# Contacts between a minibinder and a Curtobacterium hydrolase

The target is a hydrolase from Curtobacterium, possibly a single domain of the full enzyme.

Target sequence: MLDLFGLRVPPHRSDELWGDSAFEHPPVAGVKNLDLVLFNETDHAWGAHVALMVPTGLLHLSAEVGRPTLWQWSDFSLRTRYRTVIGAVRIVR

The starting design is a helical minibinder of 86 residues: SKMIERIERLMKNPPTPEELLENPPKPFRMLLKVYKGEAEFDEDEPFTDDDLIEAAQIALIVLEDAAGGDEEGLEKYFKALAEELQ

Predicted complex (target, then binder):
């Protein structure tokens, strides 16, 4: 369970993060380095997996690999767990 | 909320490059390795999703304050920090 949307982040905090002015939600086509990208099996943000956009791919803690790893977009889309891109999150200055 | 308050404190008082060089968090060190072009990471660098999110937030705040918020500035800044850590 991802901490941003998991057991250590209460559901109402997840709603705050999605709707709060402290975060922007750019379109996936406009994602920039250091944006967070959320993946899930469905279009629900609860329990979404978090990855960090960097120049060479998406850095994340992979349960499948068992360690931090760098994946490409296609590595996520090939797996049912991550087939839905919920969206991106950017800290507003 | 506590998470939003933490983010606001980081935005108002981001760590300096000296503070990051003195005791960089493990996920921040991973991020620097990525900017050096590394694609595989040491199994001895464990961290949680919270640590990754926090490191990304610190990096973004420092980027906007120190590097002017563009891709070239970001790369130059992180490469300089990675050189100092070696």
């Amino acid at each position: 369970m991802l901490d941003l949307f998991g057991l250590r982040v209460p559901p109402h905090r997840s709603d705050e993060l999605w709707g709060d002015s402290a975060f922007e939600h750019p379109p996936v086509a406009g994602v920039k380095n250091l944006d967070l990208v959320l993946f899930n099996e469905t279009d629900h943000a609860w329990g979404a997996h978090v990855a960090l956009m960097v120049p060479t791919g998406l850095l994340h803690l992979s349960a499948e690999v068992g360690r931090p790893t760098l994946w490409q977009w296609s590595d996520f889309s090939l797996r049912t767990r991550y087939r839905t891109v919920i969206g991106a999150v950017r800290i507003v200055r | 909320s506590k998470m939003i308050e933490r983010i606001e404190r980081l935005m108002k008082n981001p760590p300096t490059p000296e503070e990051l060089l003195e005791n960089p968090p493990k996920p921040f060190r991973m991020l620097l390795k990525v900017y050096k072009g590394e694609a595989e990471f040491d199994e001895d660098e464990p961290f949680t999703d919270d640590d990754l999110i926090e490191a990304a937030q610190i990096a973004l705040i420092v980027l906007e304050d120190a590097a002017g918020g563009d891709e070239e500035g970001l790369e130059k800044y992180f490469k300089a920090l990675a050189e100092e850590l070696q």

The target site spans nonpolar strand residues, including L34, L36, L52, V54, L59 and P68, together with L17 on a helix and D20, F23, N33, I91 and R93 in loops. All structures and effects on binding here are computational predictions rather than measurements. Each variant is made from the incumbent, the best design so far, and compared with it.

## Helices 1, 4 and 5

The first variant combines M3Y, I53V, L60V and E75D, and is predicted to bind much more tightly. In helix 1, M3 lay against target R13 and L17, whereas tyrosine covers L17, D20 and F23. In helix 4, V53 reaches target L17 as well as L36, and V60 keeps target L34 and I91. In helix 5, D75 trades a marginal contact with target P55 for a hydrogen bond to N33. Broader packing and the new bond may both help, though no edit is isolated. All four pass into the new incumbent.

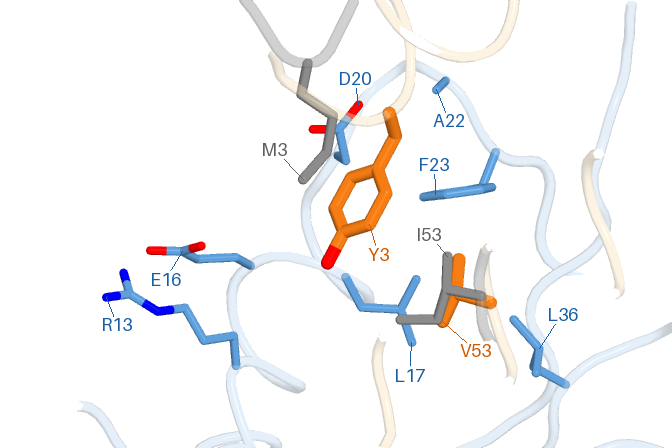
M3Y and I53V near target L17, D20, F23 and L36, with the old binder laid onto the new pose, old side chains gray, new ones orange and target residues blue. Throughout, dashed lines are the polar contacts of just the one model drawn; the description keeps to bonds found in a majority of the models.

With D65F, predicted binding is much weaker. This helix 4 aspartate forms a salt bridge with target R93, which phenylalanine cannot do. Losing the charge pair is a plausible cause, although the variant has no reliable pose.

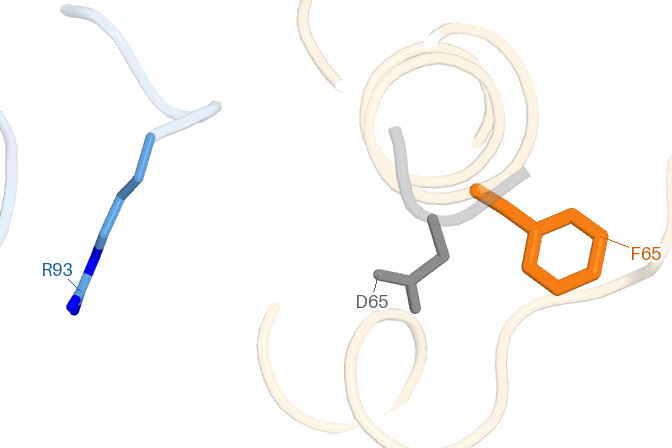
D65F beside target R93.

## Helix 3 and neighboring contacts

V34F has a large negative predicted effect. The helix 3 valine rests on target V54 and L59, and with phenylalanine the binder cannot be placed with confidence. The ring may be too bulky for this seat.

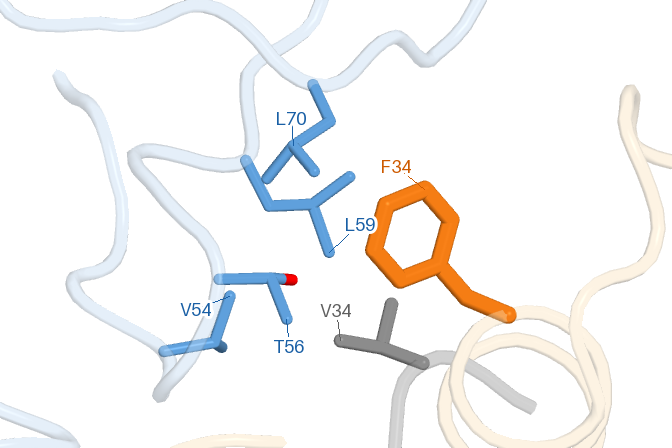
V34F among target V54, T56, L59 and L70.

The variant with Y35V, Q57F and D75M is predicted to bind much more weakly. In the incumbent, Y35 meets target P55, Q57 meets target I91, and D75 makes a hydrogen bond to target N33 that methionine is ill suited to replace. The new pose is too uncertain to show which edit matters.

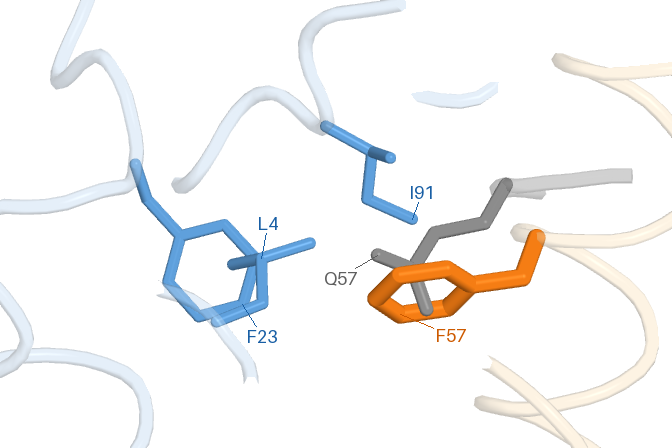
Q57F with target L4, F23 and I91.

Combining V34F, A39R, D49G and A56G makes predicted binding much weaker. The pose shifts: F34 leaves target V54 and spreads from L59 onto P68, T69 and L70, while R39 reaches target R67. G49 exchanges packing on target V50 for a backbone hydrogen bond to G6, and position 56 remains in marginal contact. V34F is already unfavorable alone, and the glycines may also loosen helix 4.

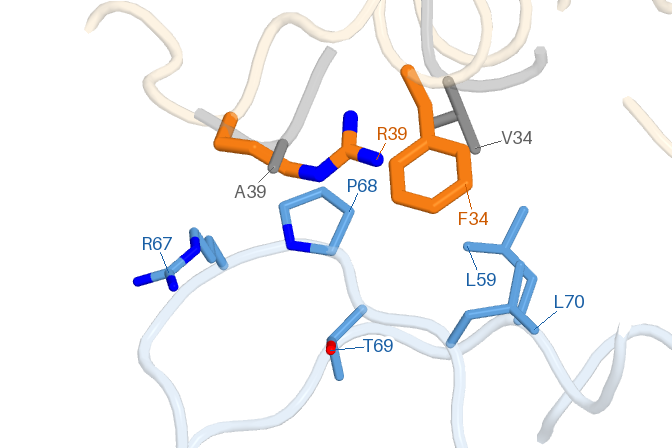
V34F and A39R near target L59, R67, P68 and L70, with the old binder laid onto the new pose.

## The margins of the interface

For I4R, A39L and A66K together, the predicted effect is positive. R4 keeps isoleucine's contact with target A22, L39 only grazes target L70 as alanine did, and position 66 still has no lasting partner. Binder L31 regains target L34, but the edited residues' own contacts do not explain the gain. This variant becomes the incumbent.

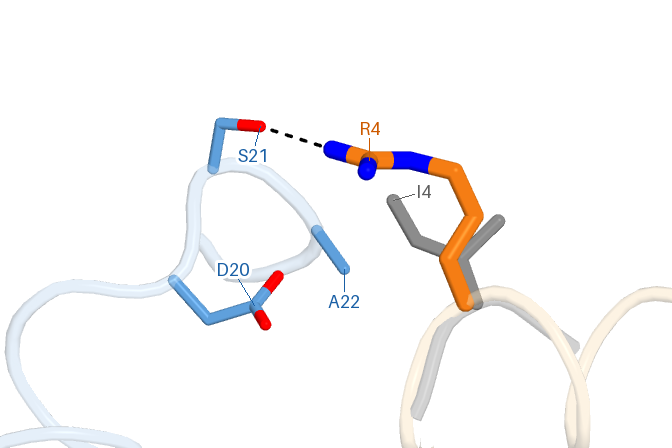
I4R beside target D20, S21 and A22.

With F78L in helix 5, the binder is predicted to bind more tightly, and the edit is kept. Phenylalanine made no steady contact, and leucine only brushes target L34. Elsewhere, binder L52 gains packing on target L52 and binder E71 on target N33, while some other packing lapses. The benefit may be indirect, through the way the helices settle together.

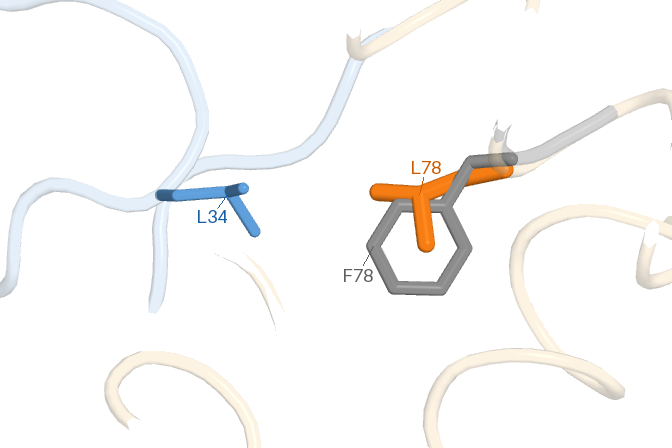
F78L near target L34.

## Across the target's strands and adjoining loops

I7W, Y35K, L39F and E71W give much weaker predicted binding. The new rings all find partners, including target I91 for W7, T69 for F39, and L34, V54 and P55 for W71. However, E71's hydrogen bonds to target N33 disappear, and K35 abandons tyrosine's contacts with target V54 and P55. Added aromatic surface apparently fails to repay these losses.

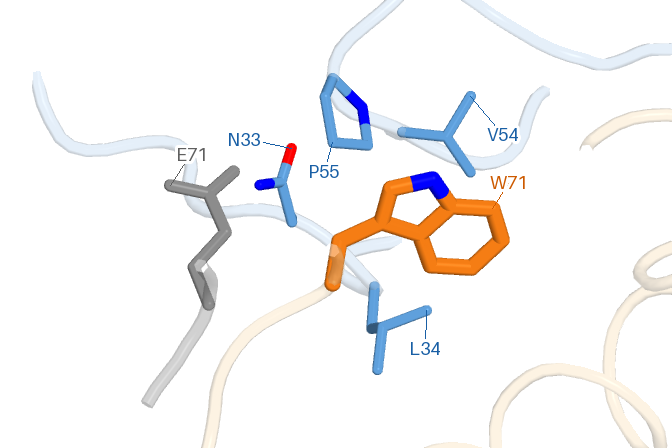
E71W with target N33, L34, V54 and P55, the old binder laid onto the new pose.

The predicted effect of R4D, L31F and L52F is strongly negative. D4 still touches target A22 but brings a like charge near D20. F31 moves from target L34 to L52, V54 and L59, and F52 extends its contacts to target A51, H60 and L61. Charge repulsion and crowding over the strands are both possible causes.

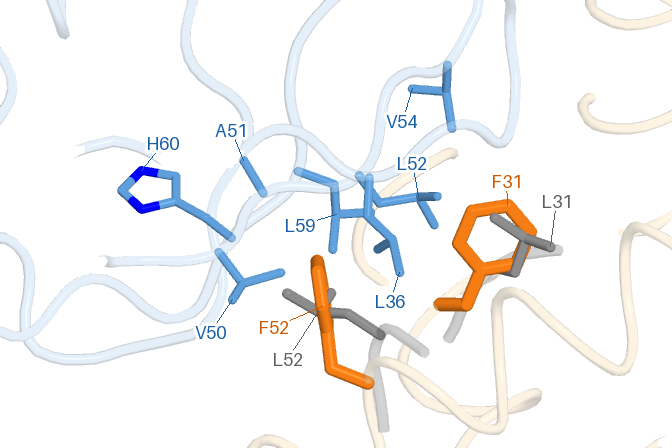
L52F and L31F against target A51, L52, V54, L59 and H60.

A variant carrying L52M, A56W, I61L and L78I is predicted to bind far more weakly. A56 scarcely reached the target, whereas tryptophan presses against target F23, L34, L36, L52 and I91, among others. M52 also broadens its contacts, L61 loses target R93, and I78 stays marginal. Binder M30 and L31 lose their packing, which suggests that bulk on helix 4 displaces helix 3.

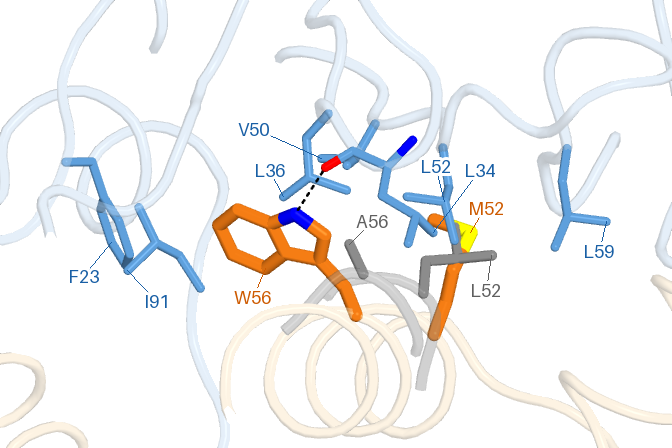
A56W and L52M among target F23, L34, L36, L52, L59 and I91.

With Y3F, I7L, L39I and V60Y, predicted binding is weaker. F3 keeps tyrosine's partners and adds target E16, L7 remains peripheral, and Y60 adds a hydrogen bond to the backbone of target N33. The cost may lie where I39 slips away from target L70 and binder M30 loses target L59.

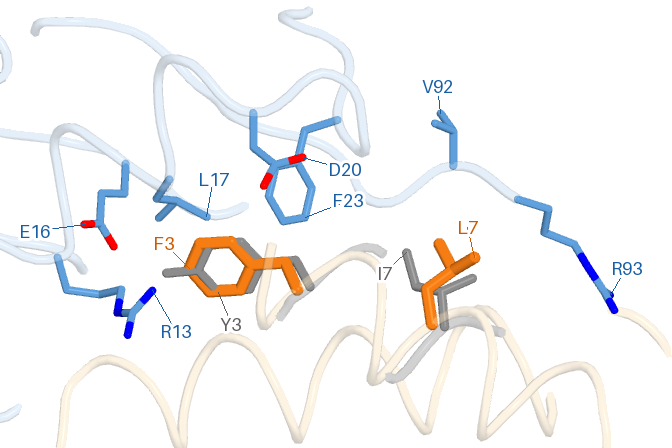
Y3F and I7L near target E16, L17, D20, F23, V92 and R93.

## Helix 4 and the target's C-terminal loop

F47Y, D50E, V60P and I61Y have a large negative predicted effect. Y47 keeps target L61 and P68, and E50 gains hydrogen bonds to target H12. But P60 loses target L34, Y61 leaves target I91 and R93, and binder D65 loses its salt bridge as the pose shifts. Proline, lacking a backbone NH, may distort helix 4.

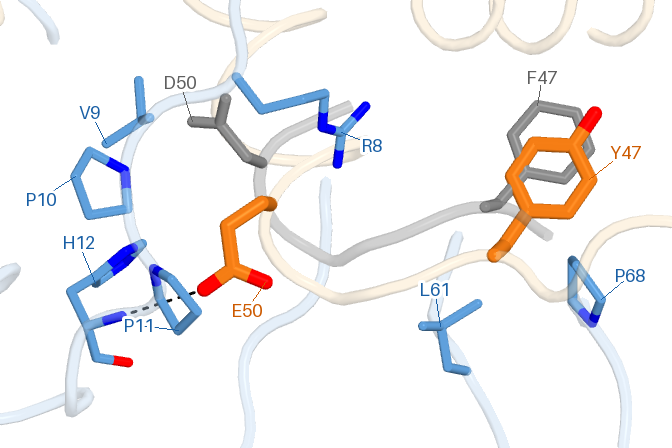
D50E and F47Y with target P11, H12, L61 and P68.

When D65F, E71Q, L74F and L78F are combined, predicted binding is far weaker. In a shifted pose, the salt bridge to target R93 and E71's hydrogen bonds to target N33 vanish, and F74 and F78 draw away from target L34. This agrees with the single edits, which favored aspartate at 65 and leucine at 78.

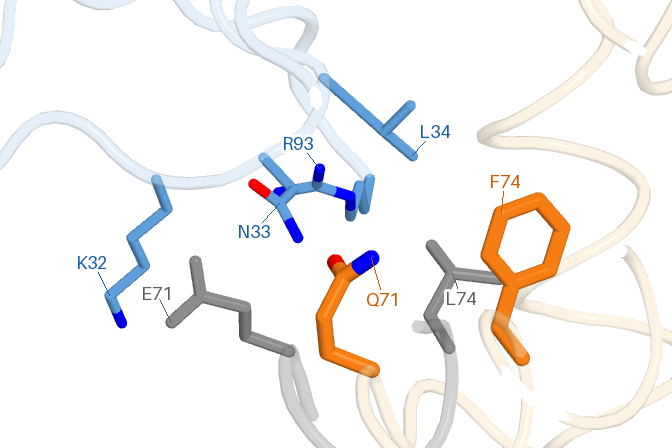
E71Q and L74F near target K32, N33, L34 and R93.

The design with F41E, F47I, A56F and V60Y is predicted to bind much more weakly. In the binder's loop, E41 loses target P68 and I47 loses target L61. Y60 swaps target L34 for R93, while binder I61 comes off target I91 and R93. F56 makes extensive contacts, much as tryptophan did, again hinting that a large side chain here disturbs its neighbors.

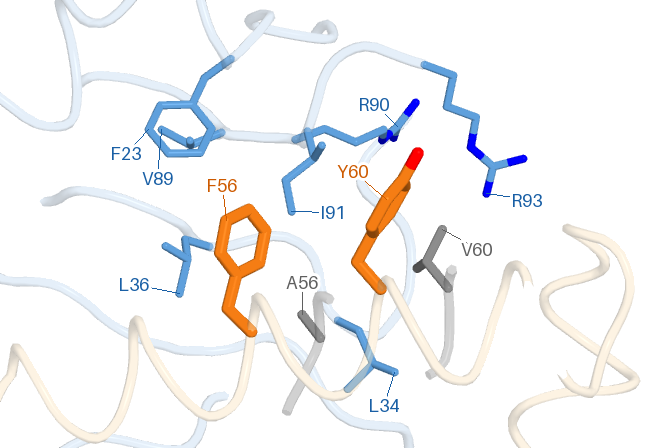
A56F and V60Y among target F23, L34, L36, I91 and R93.

For Y3M, R4A and D65P, the predicted effect is negative. M3 exchanges target D20 for E16, A4 hardly reaches target A22, and P65 gives up the salt bridge to target R93. Any of these losses could contribute.

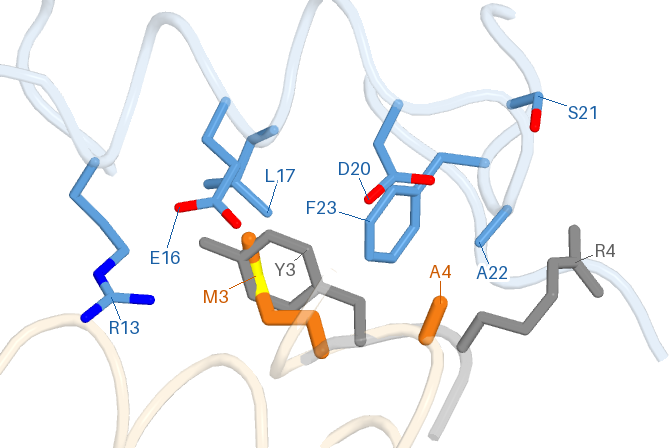
Y3M and R4A beside target E16, L17, D20, A22 and F23.

D49P, Q57E and A59S leave predicted binding about the same, and the incumbent stays. P49 trades target H12 for L61, E57 keeps target I91, and S59 skims target L34 as alanine did. Position 49 lies near the start of helix 4, where proline is generally easier to accommodate.

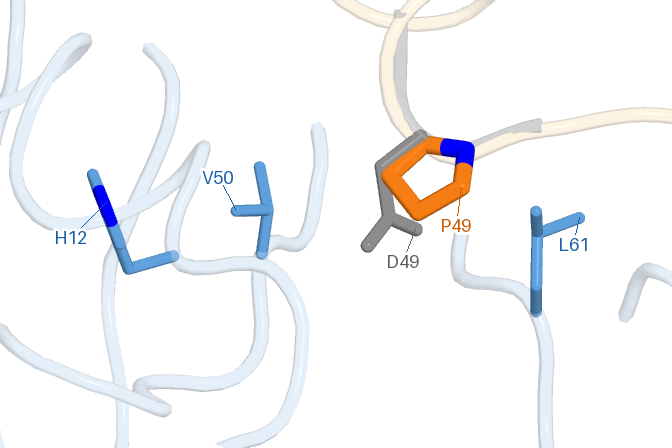
D49P with target H12, V50 and L61.

With I61V, the predicted effect is essentially neutral, and the edit is not kept. Isoleucine rests on target I91 and R93, which the shorter valine only just reaches, so close packing here seems dispensable.

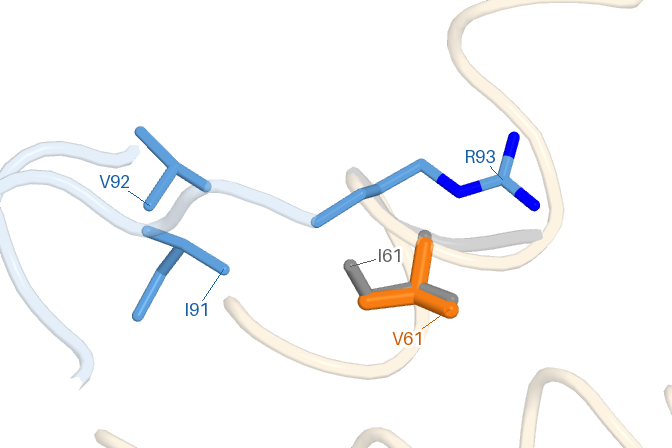
I61V beside target I91, V92 and R93.

## The whole interface

The best design overall carries M3Y, I4R, A39L, I53V, L60V, A66K, E75D and F78L. Its interface is modelled with confidence, and it is predicted to bind much more tightly than the starting design.

Final sequence: SKYRERIERLMKNPPTPEELLENPPKPFRMLLKVYKGELEFDEDEPFTDDDLVEAAQIAVIVLEDKAGGDEEGLDKYLKALAEELQ

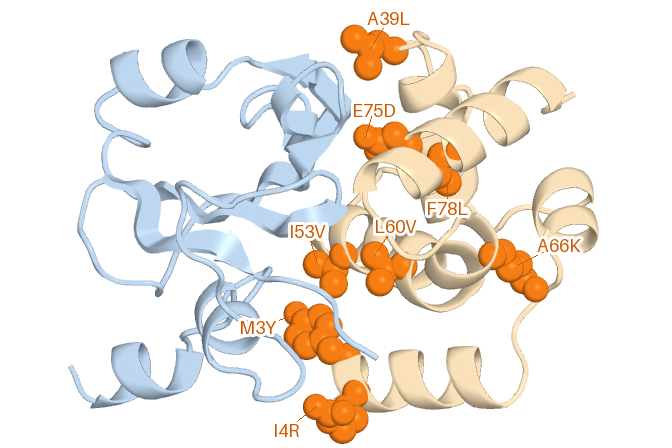
The final complex, with the target pale blue, the binder pale orange and side chains that differ from the start as orange spheres.

The predictions favor a nonpolar center of moderate bulk. Binder M30, L31, V34, L52, V53, V60 and L74 cover the target's strands, with leucine preferred to phenylalanine at 78. Aromatic side chains suit the surrounding positions: binder Y3 on target L17 and F23, Y35 on target V54 and P55, and F41 and F47 on target P68. The favored polar contacts are acidic, with binder D65 paired to target R93, and binder E71 and D75 hydrogen bonded to target N33.

The clearest things to avoid are phenylalanine at binder 34 or 65, each unfavorable alone. Combined edits argue more tentatively against large rings at 31, 52, 56 and 60, proline at 60, and an acid at 4 near target D20. On this surface, the predictions favor preserving the existing fit and polar pairs over adding contact through bulk.